Substitutions in a minibinder against RutC

The target is the bacterial aminoacrylate peracid reductase RutC.

Target sequence: MPKEYINPPGLSKSGYYTRILSITRPSKLIYIAGQVPSDENGKPVHVGDIRSQFIAVLDALTVQLQAAGATWDDVVFRRAYAVDVPAFVEHCVRDETFPAPWSREHPSPSTLIGVTALANPSFLIELEIAAVIGD

Starting binder sequence: GYNRTRAERARARRAQALAVEFRARLHGYVAAANASDDSGERQRIIDQVEALLNEFRRERGLFAGMSLGKWMTFKIANYLELLREENRRRNQ

This is the structural model for those sequences.
Amino acid sequence: MPKEYINPPGLSKSGYYTRILSITRPSKLIYIAGQVPSDENGKPVHVGDIRSQFIAVLDALTVQLQAAGATWDDVVFRRAYAVDVPAFVEHCVRDETFPAPWSREHPSPSTLIGVTALANPSFLIELEIAAVIGD
Amino acid sequence: GYNRTRAERARARRAQALAVEFRARLHGYVAAANASDDSGERQRIIDQVEALLNEFRRERGLFAGMSLGKWMTFKIANYLELLREENRRRNQ
């Protein structure tokens, strides 16, 4: 399953995402529902703490990738929904002390969107991902 | 194009499986500490989470060159600090 990571010349680059990911002859497409920072009973955790909330979201996605037979290296798209985009960028994206579980050399395409609210007003961040597995 | 070898994919799967195992142990400790009304018991659980972090660090060879390893170390350390802060707060 060939993967091509493409950042066309003349457009800006970021270490957080690649502009284009082209995939040839995939075997399995995996779509994972957006994750919010909740416990096993759906109760919000780490209220008011965007870093710990994002850690909880990434942690839950790691479990779901494993259940789907995938790894973070198989992730081909990320969508983030944040209530306070500047705070999320400052504390989770541009903070070099915050490591991501995905490759920094070959990051997937990504979209970051500011929203008025998520399903619970205590959720500051939601992240959805898609993964692709080849033979 | 970028393609991972079969060996690289197998190592990534093993690393992620181990990460999920450590996560399950971590969350068990966090749940136990949150449920405890005894400060001594909470401190013993905090010591177990610190030991878990040290145990994970000994697995660094499996995670060599993988962002997942740095991520897991960071996550366990973050939860350890959250548990310490909550224990101090509850002891006041």
């Amino acid at each position: 399953m060939p993967k091509e990571y493409i950042n066309p010349p003349g457009l800006s680059k970021s270490g957080y995402y690649t502009r284009i990911l082209s995939i040839t002859r995939p075997s399995k497409l995996i779509y994972i529902a957006g994750q919010v920072p909740s416990d096993e009973n759906g109760k919000p955790v780490h209220v008011g703490d965007i870093r710990s909330q994002f850690i909880a979201v990434l942690d839950a996605l790691t479990v779901q990738l494993q259940a789907a037979g995938a790894t973070w290296d198989d992730v081909v798209f990320r969508r983030a929904y944040a209530v306070d985009v500047p705070a999320f960028v400052e504390h989770c994206v541009r903070d070099e002390t915050f490591p991501a579980p995905w490759s920094r050399e070959h990051p997937s395409p990504s979209t970051l969107i500011g929203v008025t609210a998520l399903a619970n007003p205590s959720f500051l961040i939601e992240l959805e991902i898609a993964a692709v597995i080849g033979d | 194009g970028y393609n991972r070898t079969r060996a690289e994919r197998a190592r990534a799967r093993r690393a992620q499986a181990l990460a999920v195992e450590f996560r399950a142990r971590l969350h068990g400790y966090v749940a136990a500490a949150n449920a405890s009304d005894d400060s001594g018991e909470r401190q013993r659980i905090i010591d177990q989470v610190e030991a878990l972090l040290n145990e994970f660090r000994r697995e660094r060879g499996l995670f060599a060159g993988m962002s997942l390893g740095k991520w897991m170390t960071f996550k366990i350390a973050n939860y350890l600090e959250l548990l310490r802060e909550e224990n101090r707060r509850r002891n006041q």

All structures and binding effects here are computed, not measured.

The first design makes the substitution L82F in the binder's helix 3, where leucine grazes target H46, D49 and S52. Predicted binding weakens relative to the start. Phenylalanine finds no steady contact, so its bulk may fit this edge poorly.

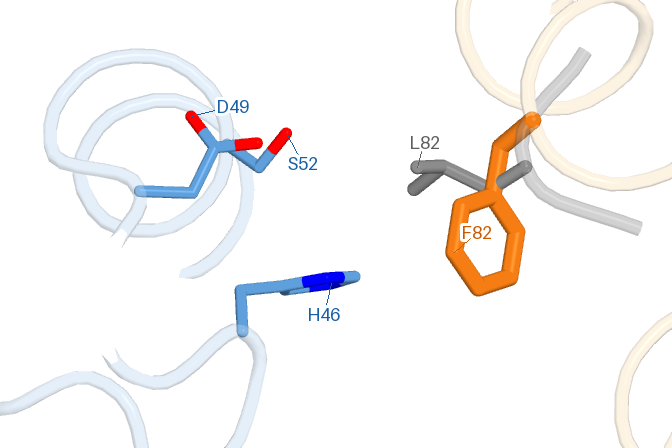
L82F beside target H46, D49 and S52, with the old side chain gray, the new one orange and target residues blue. Throughout, dashed lines are the polar contacts of just the one model drawn; the text follows the consensus of the predictions, so the two can differ.

K70W replaces a helix 3 lysine that brushes target P99. The variant is predicted to underperform the starting design. Tryptophan rests against P99, but binder V20 loses target T62, suggesting that the large ring shifts the fit elsewhere.

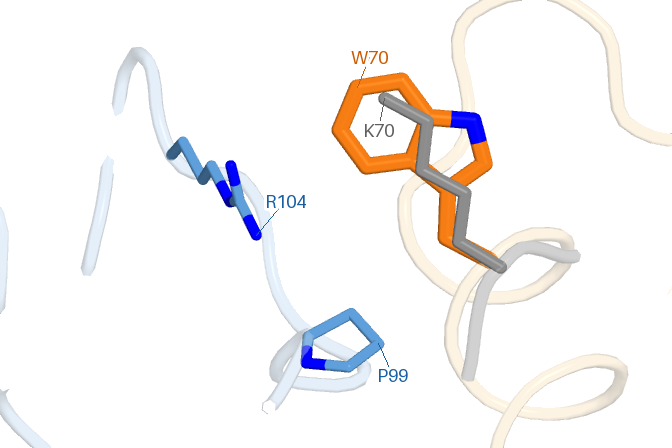
K70W with target P99 and R104.

W71L changes the helix 3 tryptophan lying against target I55, L58, F98 and P101. Per the model, recognition probably stays intact. Leucine trades F98 for P99 and keeps the others, so a smaller hydrophobe apparently suffices. The substitution is not retained.

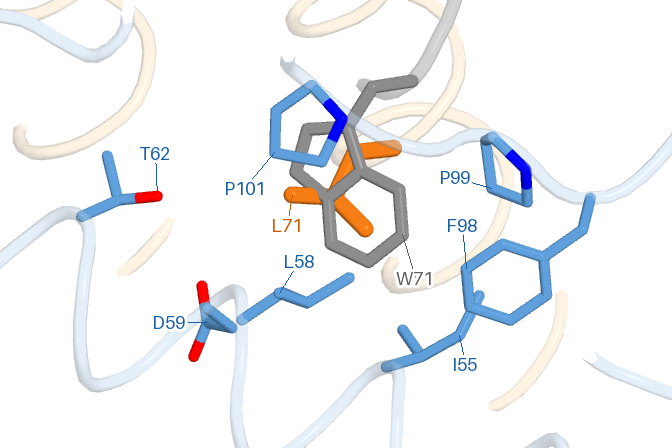
W71L with target I55, L58, F98, P99 and P101.

F74V, a turn along, removes a ring that contacts target R51, I55, F98 and P99. The model estimates greatly diminished binding. Valine reaches only P99, and binder K75 and N78 both lose target I55, so the packing seems to loosen along the helix.

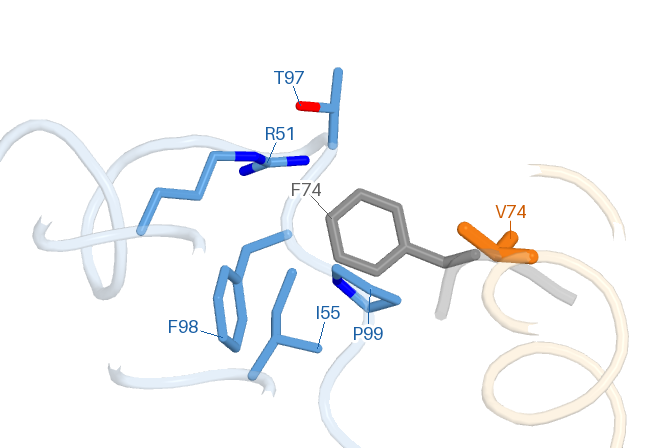
F74V with target R51, I55, F98 and P99.

K75L replaces a lysine that lies against target I55 and forms a salt bridge with D59. Predicted binding improves greatly, making this the current lead. Leucine still touches D59, whose backbone gains a hydrogen bond from binder R23. Partly burying the lysine's charge may have cost more than the salt bridge repaid.

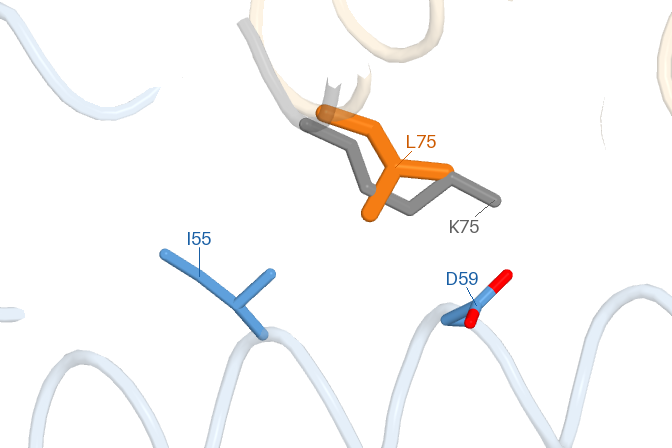
K75L with target I55 and D59.

N3H sits in the binder's N-terminal loop, where asparagine skims target M1, P2 and K3. Modelled binding parallels the current lead, which stays. Histidine only grazes M1, so neither side chain seems to contribute much.

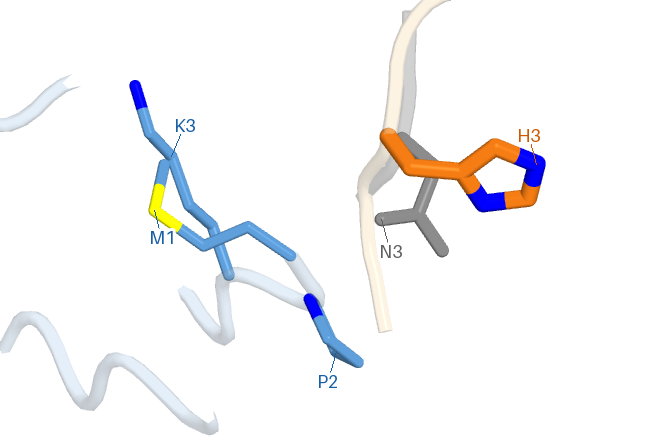
N3H with target M1, P2 and K3.

The next design combines R23S, E59Q and W71F. Binder R23, in helix 1, pairs with target D59 and touches V63; binder E59, in helix 2, has no steady contact; and W71 covers the target's hydrophobic patch around I55. Per the model, the combination probably enhances recognition, and it becomes the current lead. S23 hydrogen-bonds to target D59, F71 meets I55, L58, D59 and P101, and binder V20, F74 and L75 gain packing. Smaller side chains may let the helices settle closer, though this design cannot apportion credit.

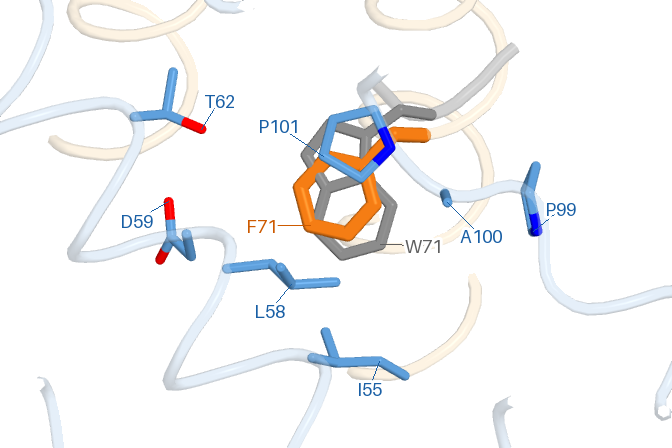
W71F with target I55, L58, D59 and P101.

F74A strips away the ring touching target R51, I55, F98 and P99. The model estimates essentially unchanged binding, and F74 stays. Alanine keeps only P99, which binder F71 now also reaches. The contacts do not explain the contrast with valine, although the intervening substitutions or alanine's greater helix propensity might.

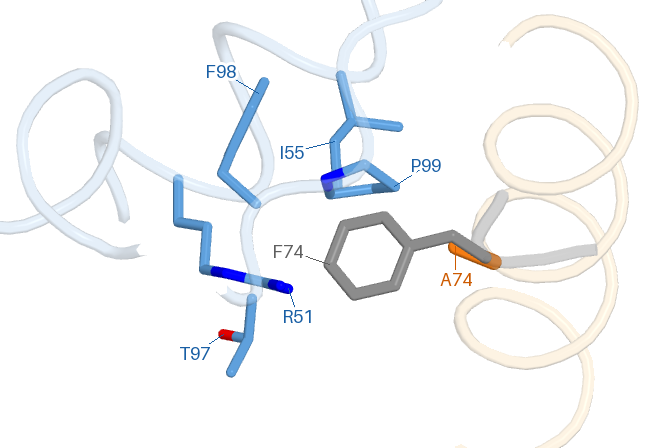
F74A with target R51, I55, F98 and P99.

Q16H, F71Q and F74Y come together. In helix 1, Q16 touches target T62 and T71 and hydrogen-bonds to the backbone of A70 and W72, while both phenylalanines cover the hydrophobic patch. Predicted binding weakens sharply, and the binder cannot be placed reliably. Disturbed hydrogen bonds or added polarity on the patch could be responsible.

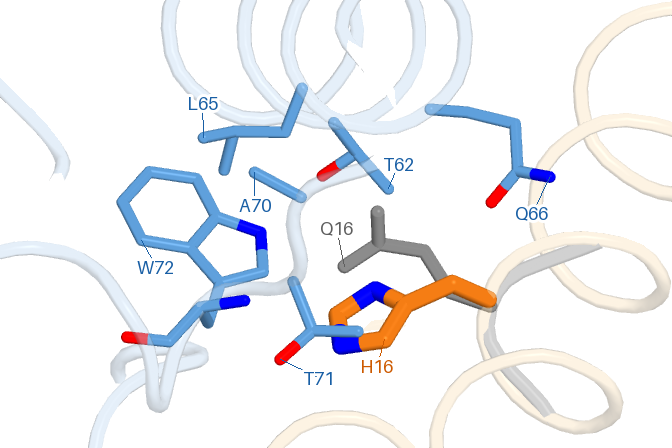
Q16H, overlaid on the current lead's pose, with target T62, A70, T71 and W72.

S67N alters a helix 3 serine that touches target P101 and W102 and hydrogen-bonds to the latter's backbone. Computed binding matches the current lead, so serine stays. Asparagine preserves that bond and the P101 contact, which is probably enough.

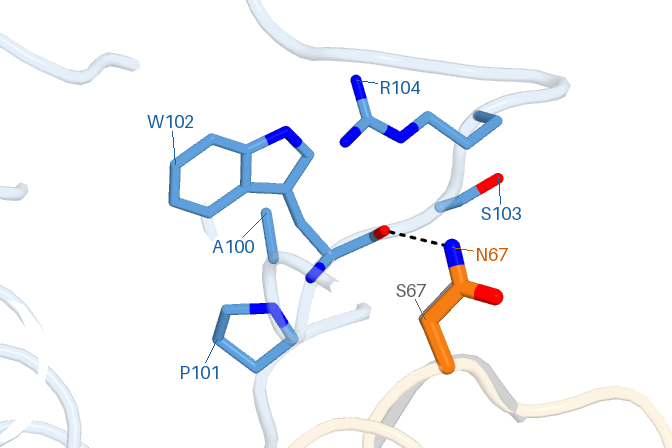
S67N with target P101 and W102.

F63Y adds a hydroxyl to a helix 2 residue with no steady target contact. Per the model, it probably enhances recognition, and it joins the current lead. Tyrosine makes no steady contact either, so the interface offers no explanation; an effect on the binder's own fold is possible.

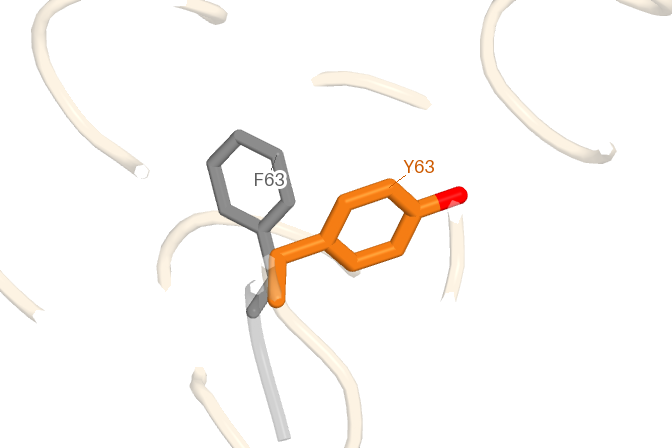
F63Y, with no target residue near enough to draw.

V20I, S23R and S67N change the valine against target T62, V63 and Q66 and the serines bonded to target D59 and W102. The model estimates diminished binding. Isoleucine keeps valine's partners, arginine restores the D59 salt bridge, and asparagine keeps the backbone bond. Since S67N was tolerated earlier, suspicion falls on the other two.

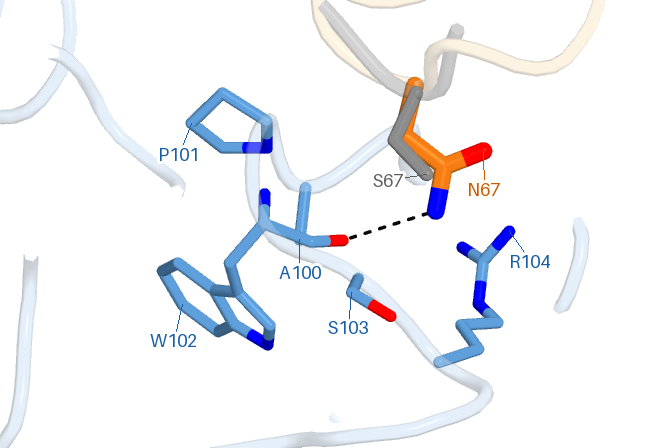
S67N in the combined design, with target P101 and W102.

S23R alone replaces the serine bonded to target D59. Predicted binding weakens relative to the current lead. The salt bridge returns, but binder V20 loses target V63 and binder N78 loses its hydrogen bond to target S52. Arginine's length may disturb the fit, which could also account for the preceding result.

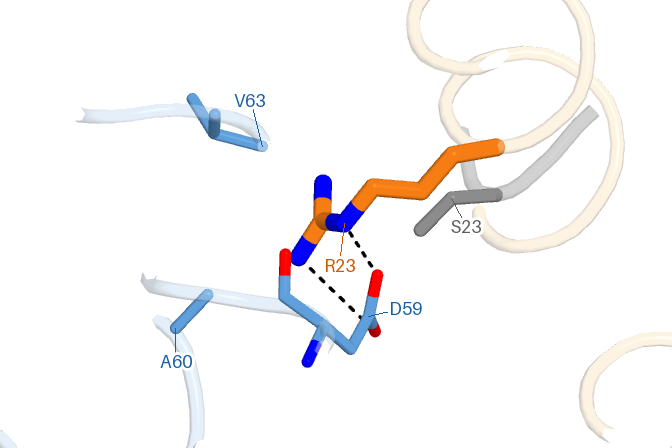
S23R with target D59, A60 and V63.

H27Y changes another helix 1 residue that hydrogen-bonds to target D59. The variant is predicted to underperform the current lead. Tyrosine keeps the bond and adds packing against D59, so the contacts give no clear reason; perhaps the larger ring shields the carboxylate from water.

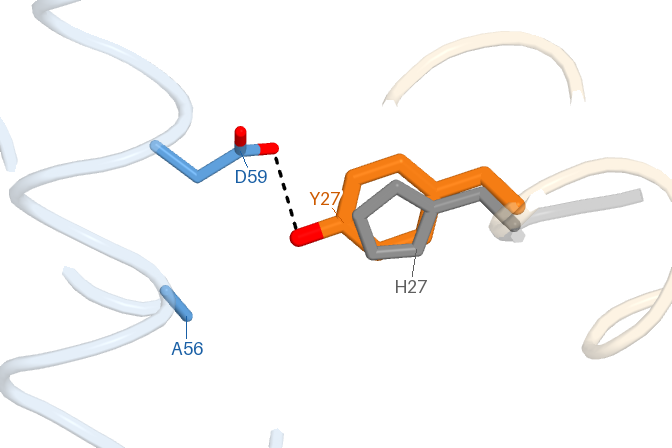
H27Y with target A56 and D59.

Y2F, R13N and V20M come next. Binder Y2 pairs backbones with target K3 and touches Y5 and H106, R13 bonds to the target's G69 backbone, and V20 meets target T62, V63 and Q66. Per the model, recognition is probably severely impaired. F2 preserves its contacts, whereas N13 loses the bond and M20 loses T62, tentatively implicating the helix 1 changes.

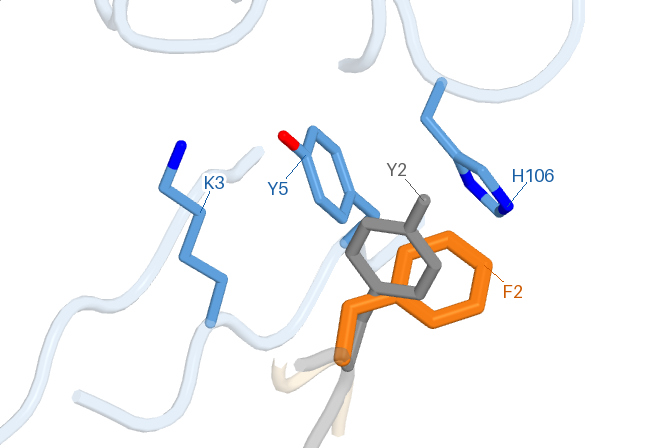
Y2F with target K3, Y5 and H106.

R4D, F71G and L82F alter the loop arginine paired with target D73, a ring on the hydrophobic patch, and the leucine near target H46. The model estimates greatly diminished binding. D4 and F82 lack steady contacts, G71 only skims the patch, and hydrogen bonds to the target's K3 and W102 backbones disappear. Glycine plausibly leaves a cavity and loosens helix 3, but its share is not isolated.

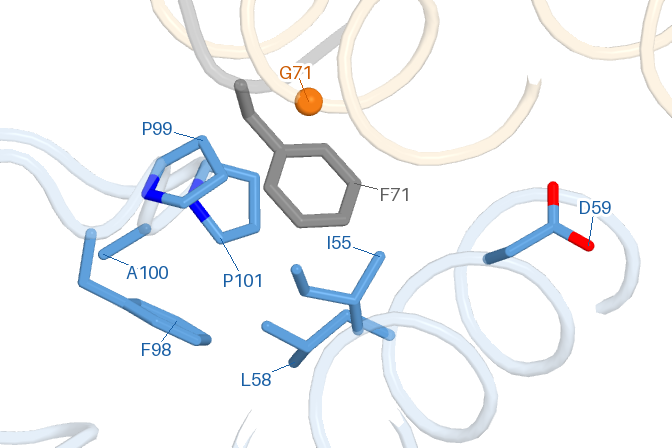
F71G with target I55, L58, F98 and P101.

Q16S, A17L and F71G change the glutamine bonded to target Q66, A70 and W72, an alanine grazing Q66, and the same ring on the patch. Predicted binding falls far below the current lead, with no dependable pose to inspect. Shortening both Q16 and F71 may remove support from two helices at once.

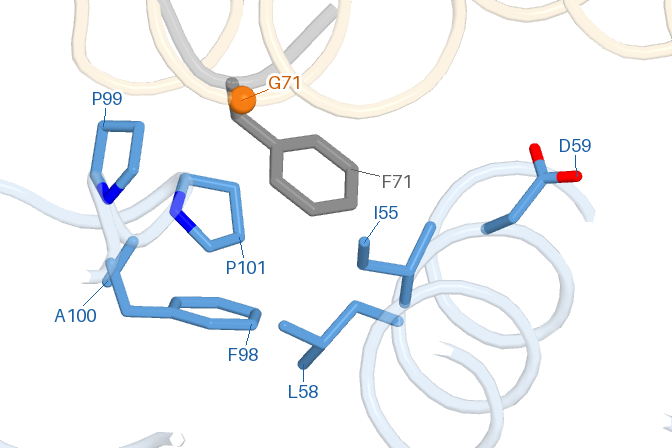
F71G, overlaid on the current lead's pose, with target I55, L58, F98 and P101.

R4P removes the arginine that forms a salt bridge with target D73. Modelled binding parallels the current lead, which is kept. Proline makes no steady contact, while binder R13 picks up target T71. The salt bridge appears dispensable, perhaps because water competes for those charges.

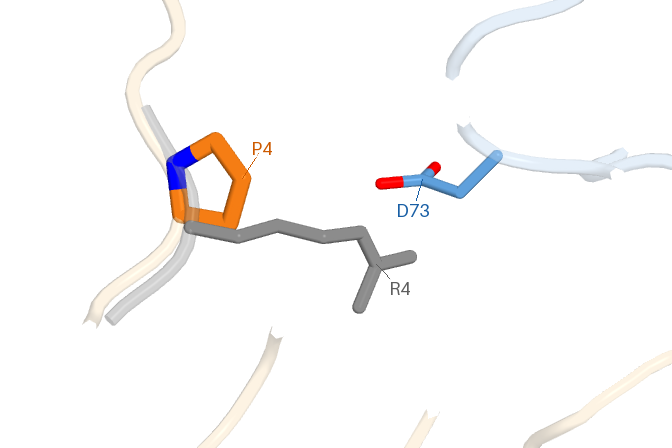
R4P with target D73.

Y2L, A17N and S67L replace the tyrosine against target K3, Y5 and H106, the alanine near target Q66, and the serine bonded to target W102. Per the model, recognition probably suffers greatly. N17 gains a hydrogen bond to Q66, but L2 merely brushes H106, and L67 touches P101 and S103 without the backbone bond. Either loss could matter.

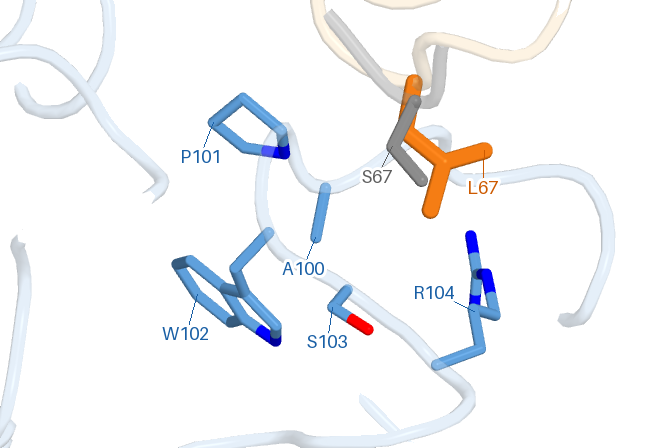
S67L with target P101, W102 and S103.

The best design overall carries R23S, E59Q, F63Y, W71F and K75L, and is predicted to bind far better than the start.

Final binder sequence: GYNRTRAERARARRAQALAVEFSARLHGYVAAANASDDSGERQRIIDQVEALLNEFRRQRGLYAGMSLGKFMTFLIANYLELLREENRRRNQ

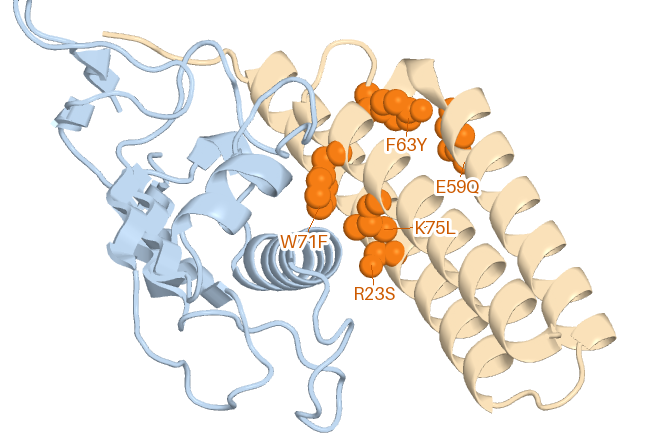
The final complex, with the target pale blue, the binder pale orange and the substituted side chains as orange spheres.

The predictions favor a binder that covers target I55, L58, F98, P99 and P101 with hydrophobic side chains from helix 3. Leucine in place of lysine at binder position 75 gives the clearest gain. Position 71 accepts phenylalanine, tryptophan or leucine, while 74 suits phenylalanine and, in a later background, tolerates alanine. Beside target D59, the model prefers compact hydrogen-bonding partners, binder S23 and H27, and away from the interface it prefers tyrosine at binder position 63. Binder Y2, Q16, V20 and a small polar residue at 67 complete the main interface, though the evidence that they are needed comes only from combined substitutions.

In the binder, the predictions disfavor arginine at 23, valine at 74, larger aromatics at 27, 70 and 82, and combinations that put glycine or glutamine at 71. Overall they favor well-fitted nonpolar packing and hydrogen bonds to the target's backbone, with no need for salt bridges to target D59 or D73.